Side chains at the interface of a minibinder and a DUF4105 protein

The starting design was a helical minibinder of 86 residues, which lay with its second and third helices against a DUF4105 domain-containing protein from Pseudomonadota. All structures and changes in binding described here were computed, not measured.

Target sequence: MPDRSIVFAGDKVALIVRGKTSAKHSPGNLAQHADCVRSNGSPVGYFGAPGEGSAYLTSAVLIGIRGEVYDLDGFKKNRPYYIDAKVARGYGTVSTALVVRVPGSQAERFDDYWSRLSADPSTFRLLGKNCSTRASGAFRHAGILAAGIPGLDTPNNLYKQLVRQRRDLCESYSGYIGFTTAGGNATMVVEDP

Starting binder sequence: SLLEFLKRLKERIRKSNMPSEAKAVLIAILEYMIRTAESYPKYAKNASDDEYEEVRDLYEDFVEYVVEVAKFVVKAYRKHRRRRRR

Co-folded model of the target and the binder:
């Protein structure tokens, strides 16, 4: 299987839609998740603290639960199939990464959004403050997305919005996604399914 | 209109005899949908033709997503009620 390696050198950022198997595939609404890749190639994602049951669901909808931001170490501990292509292949976890070329100022604002959210993850809400609304917020804060309506951001909607607005400045990669690290910059590897 | 339909459905659920916790969650979902629908004309008023088509397509997927969340909630509360009776 041919691998693609994408080097992030401050010139690009990315959206990853977990469960999206190709650029044109529309994944099921409950079978998708949105993560990002910072301009240095480090993966980042927004999650709600784990829980189950009706009380947890009530909190997640009505008032919020504790939010968490995963960096590479958080992914290694909790979601290795999101950052290790071999583990992703074993689980059958196919994702689509949309890589967006951006000027340095937009890259800096994108990364700043994630740094601020990491320092204060706030509350996670199933509607309006979830993985995709935070990812959308990062792209809007950076000026990469010119428009957006709160609450319309599902992972696949965000993907479609970016493709429409960035056109030739973005490129899609689908497969088993992994990350390797070197000197503070990570390389995203995409293995064909 | 969709906005009028959502407001009427919210009121019908408010007046219903379903359990208070389930009612509160469903009303919160409907209020979210109503706020989102109310913001749509404001966005569309200032949008270019391309932006308007973009928002319309995204809105269709949003409605589907929110419906799936509502179905998930209903299933969770039905399962919870059965377990509490044991």

At one end, binder Val25, Phe72 and Val73 met a target helix carrying Leu57, Val61 and Leu62. In the middle, binder Ile29, Tyr32, Tyr59, Phe62 and Tyr65 covered target loops around Leu127 and Leu152. At the other end, binder Glu54 and Asp61 faced target Arg164 and Lys160. Each variant was built on and compared with the template, meaning the best design so far.

The first variant combined Glu53Lys and Val73Arg in helix 3. Glu53 had no stable contact with the target, while Val73 rested on target Leu57. Predicted affinity decreased, and the variant could not be placed reliably. A long, charged arginine probably suited the nonpolar leucine poorly, although the two edits were not separated.

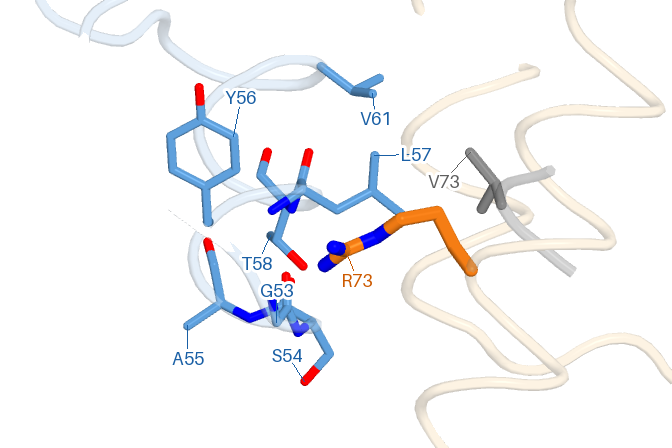
Val73Arg, overlaid on the template's pose near target Ser54, Leu57 and Val61, with the old side chain gray, the new one orange and target residues blue. In every panel, a dashed line is a polar contact in that particular model; the description keeps to bonds found in a majority of the models.

Glu53Arg was next paired with Glu64Asn, also in helix 3. Glu53 lacked a steady partner, and Glu64 only grazed target Asn29. Predicted affinity was essentially unchanged. Arg53 found no partner either and Asn64 stayed at the margin, suggesting that neither acid mattered much.

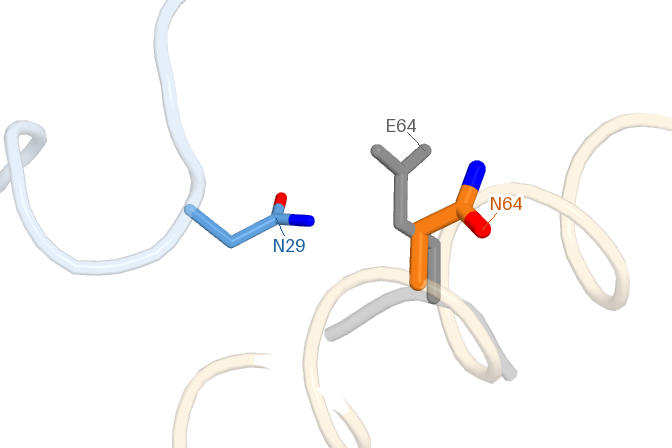
Glu64Asn beside target Asn29.

Tyr77Phe removed the hydroxyl from a helix 3 ring that lay against target Ser54. Computed affinity held level. Phenylalanine kept the contact, so the hydroxyl seemed dispensable. Elsewhere, binder Asp57 gained a salt bridge to target Lys160, and binder Tyr65 lost its hydrogen bond to the backbone of target Leu126.

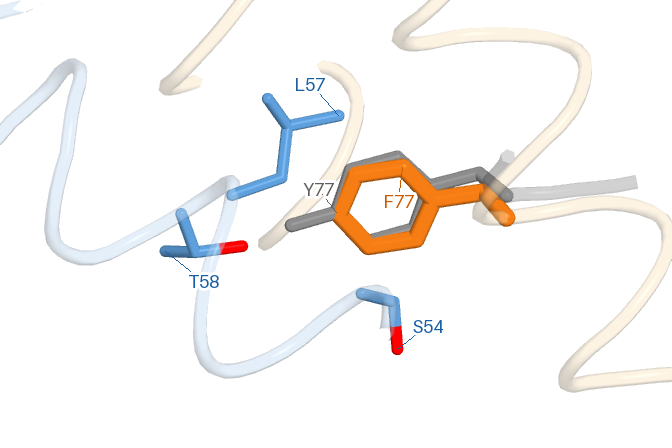
Tyr77Phe with target Ser54, Leu57 and Thr58.

Glu64Arg reversed the charge of the residue that skimmed target Asn29. This made little difference to predicted affinity. Arginine formed no lasting contact, and binder Tyr65 lost both its contact with target Asn29 and its bond to target Leu126, apparently at little cost.

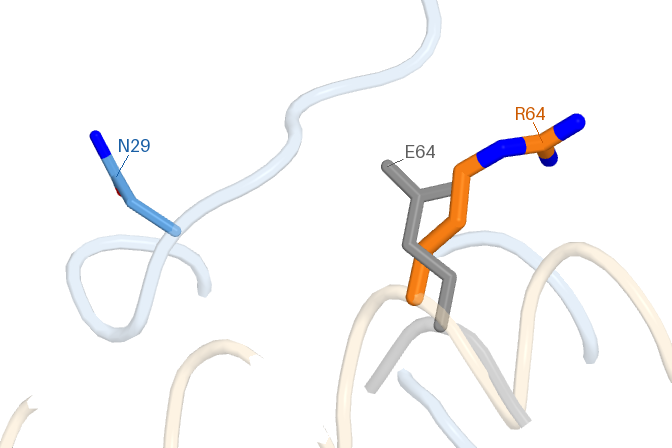
Glu64Arg near target Asn29.

Leu58Gln and Lys71Gln came together in helix 3. Leu58 lay against target Asn157 and Gln161, with a backbone hydrogen bond to Asn157, whereas Lys71 had no regular contact. Predicted affinity increased, and this variant replaced the starting design as the template. Gln58 kept the backbone bond, touched target Leu152, and added hydrogen bonds to target Asp153 and the backbone of target Ile149, while binder Phe62 lost contact with target Gly151. An amide can pair with polar groups as leucine cannot, which made Gln58 the likelier cause, but neither edit was tested alone.

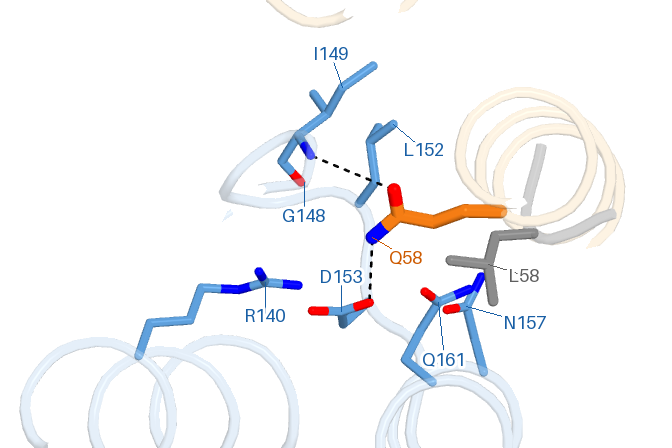
Leu58Gln among target Ile149, Leu152, Asp153, Asn157 and Gln161.

Another helix 3 pair was Glu54Lys and Phe62Leu. In the template, Glu54 formed a salt bridge with target Arg164, and Phe62 leaned on target Leu152. A large decrease in predicted affinity followed, with no dependable bound structure. Lysine may have repelled the arginine, and leucine may have covered less nonpolar surface than the ring had. Either or both could have been responsible.

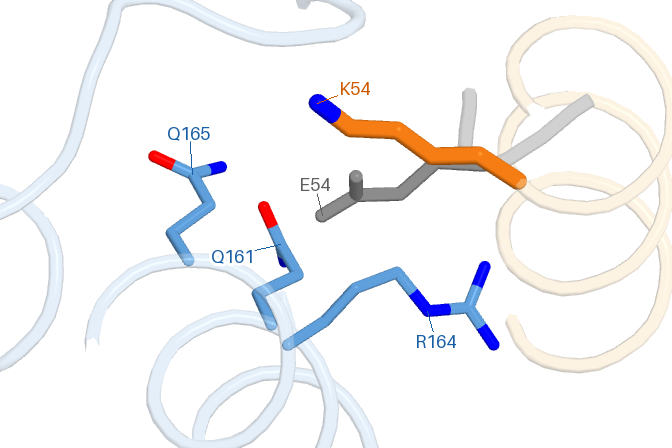
Glu54Lys with target Gln161, Arg164 and Gln165.

Farther along that helix, Glu68Leu was combined with Phe72Ile. Glu68 hydrogen-bonded to the side chain and backbone of target Asn29 and touched target Leu30, while Phe72 spanned target Leu30 and Leu57. Modelled affinity decreased sharply, and the binder's position became uncertain. Leucine's side chain cannot make those hydrogen bonds, and isoleucine has less reach than phenylalanine, so each edit offered a plausible cause.

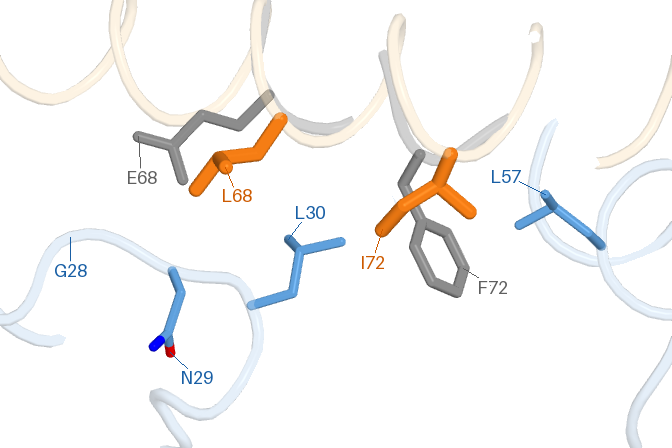
Glu68Leu and Phe72Ile near target Asn29, Leu30 and Leu57.

In helix 2, Tyr43Lys replaced a ring that rested on target Ile149. Predicted affinity stayed about the same, and the edit was not kept. Lysine only brushed the isoleucine, but binder Gln58 now lay against it and bonded to the backbone of target Leu152, perhaps making up the difference.

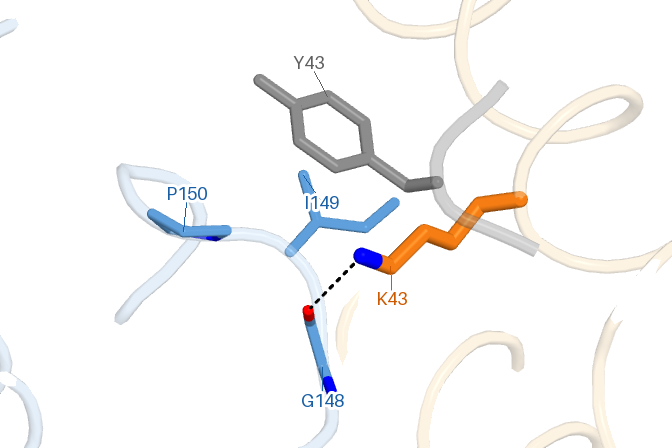
Tyr43Lys beside target Gly148, Ile149 and Pro150.

Tyr32Ile and Glu68Met changed both contacting helices. Tyr32, in helix 2, sat against target Leu127, and Glu68 held its hydrogen bonds to target Asn29. Predicted affinity decreased greatly, and no trustworthy arrangement of the complex emerged. Both variants with a nonpolar residue at binder position 68 had now fared badly, which hinted that its hydrogen bonds mattered. Each had also removed an aromatic ring, however, so the blame could not be assigned.

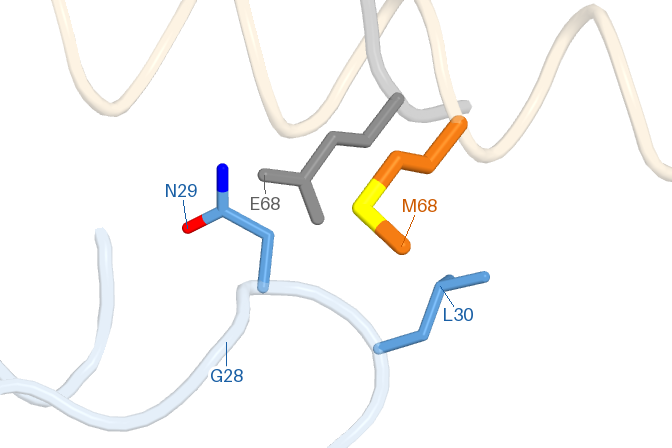
Glu68Met with target Gly28, Asn29 and Leu30.

Asp50Glu lengthened a helix 3 acid that had no consistent target contact. There was no appreciable change in predicted affinity. Glutamate kept the charge and likewise found no partner, so the interface probably felt little of the edit.

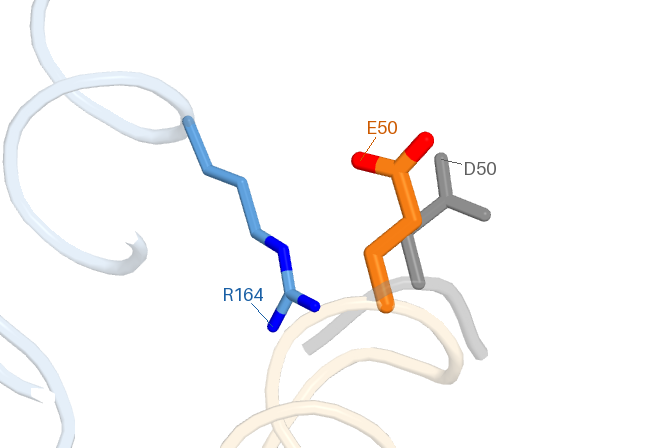
Asp50Glu and target Arg164.

Tyr65Val altered the middle of helix 3, where the tyrosine touched target Asn29, Leu30, Leu127 and Thr154 and bonded to the backbone of target Leu126. Computed affinity decreased. Of these partners, valine reached only Asn29 and Thr154. Since earlier variants had shed the hydrogen bond without penalty, the loss of the ring's broad surface was the likelier explanation.

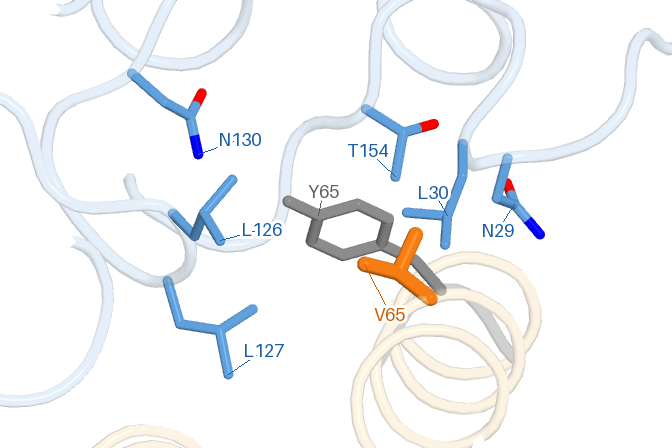
Tyr65Val among target Asn29, Leu30, Leu126, Leu127 and Thr154.

Glu64Tyr put an aromatic ring where glutamate had lightly touched target Asn29. The result was a decrease in predicted affinity. Tyrosine made the same glancing contact, while binder Tyr59 came off target Leu152 and binder Tyr65 lost its bond to target Leu126. Asparagine and arginine had been tolerated here on the earlier template, so loss of charge was an unlikely cause. The ring may have shifted how the helix sat.

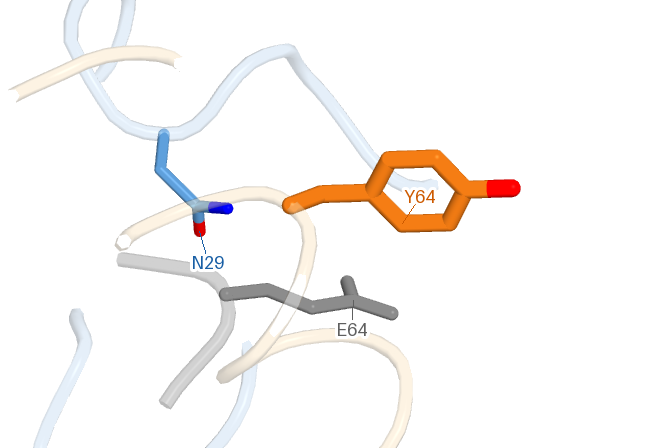
Glu64Tyr next to target Asn29.

Ile29Ala shortened a helix 2 side chain that pressed on target Leu127. Predicted affinity increased greatly, and the variant became the template, retaining Gln58 and Gln71. Alanine itself hardly reached the leucine. Elsewhere, binder Tyr32 gained contact with target Gly151, binder Glu51 formed a salt bridge with target Arg164, and binder Gln58 hydrogen-bonded to target Gln161. Binder Val25 lost contact with target Val61, as did binder Tyr65 with target Leu126 and Leu127. Removing bulk may have let the whole binder settle differently, and alanine also favors helix formation.

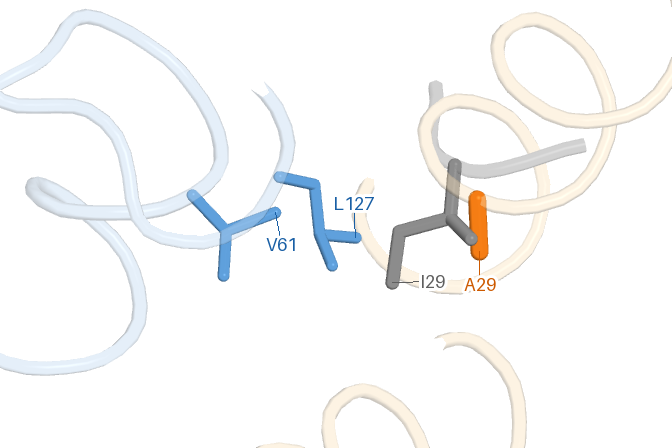
Ile29Ala with target Val61 and Leu127.

Phe72Arg placed a charge where the helix 3 ring lay across target Leu30 and Leu57. With this edit, predicted affinity decreased. Arginine kept only Leu30, and binder Val73 lost target Val61, although binder Tyr65 regained its bond to target Leu126 and binder Glu68 touched target Leu30 again. The pair of leucines apparently preferred a broad nonpolar partner.

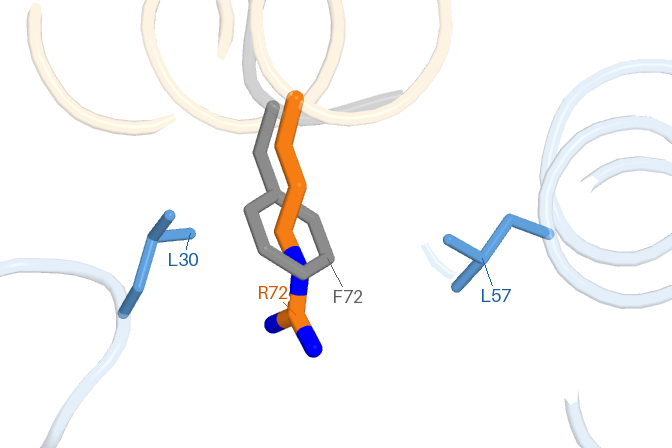
Phe72Arg near target Leu30 and Leu57.

Glu51Asp took one methylene from the helix 3 acid that formed a salt bridge with target Arg164. Predicted affinity decreased steeply. Aspartate lost the bridge and merely grazed target Ala147, and binder Val25 left target Leu62. Renewed contacts of binder Tyr65 with target Leu126 and binder Glu68 with target Leu30 did not compensate. Because the charge was unchanged, reach was probably what mattered.

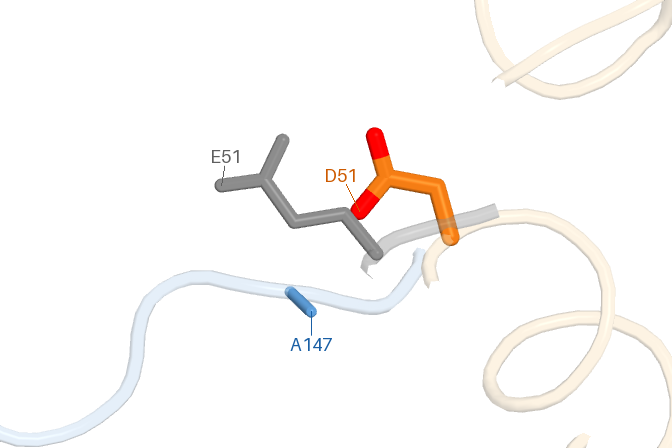
Glu51Asp near target Ala147, with the template overlaid on the variant's pose.

The best design overall carried Ile29Ala, Leu58Gln and Lys71Gln. Its predicted affinity was far higher than that of the starting design, and its interface was modelled with confidence.

Final binder sequence: SLLEFLKRLKERIRKSNMPSEAKAVLIAALEYMIRTAESYPKYAKNASDDEYEEVRDQYEDFVEYVVEVAQFVVKAYRKHRRRRRR

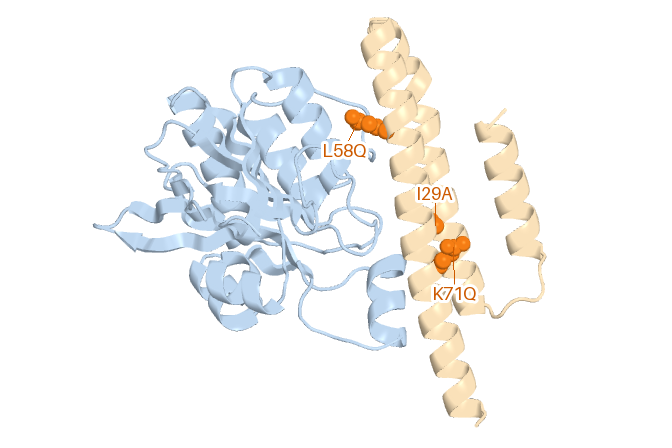
The final complex, with the target pale blue, the binder pale orange and the side chains changed by Ile29Ala, Leu58Gln and Lys71Gln as orange spheres.

For this target, the predictions favored a nonpolar middle flanked by polar contacts. Binder rings at positions 32, 59, 62, 65 and 72 covered target Leu127, Leu152, Thr154, Leu30 and Leu57, with single edits supporting Tyr65 and Phe72 most directly. Binder position 29, in contrast, did much better with a small alanine than with isoleucine. Facing target Arg164 and Lys160, the favored binder residues were the acids Glu51, Glu54 and the untested Asp61, and position 51 appeared to need glutamate's full length. Paired edits gave less certain support to a hydrogen-bonding Gln58 near target Asn157 and Gln161, Glu68 at target Asn29, and a nonpolar Val73 on target Leu57.

Binder positions 43, 50, 53 and 77 each tolerated a substitution. The predictions argued against putting arginine on the target's leucine patch, shrinking the rings over the target's Asn29, Leu127 and Leu152 loops, placing tyrosine at binder position 64, and shortening or reversing the charge of the acids that reached target Arg164.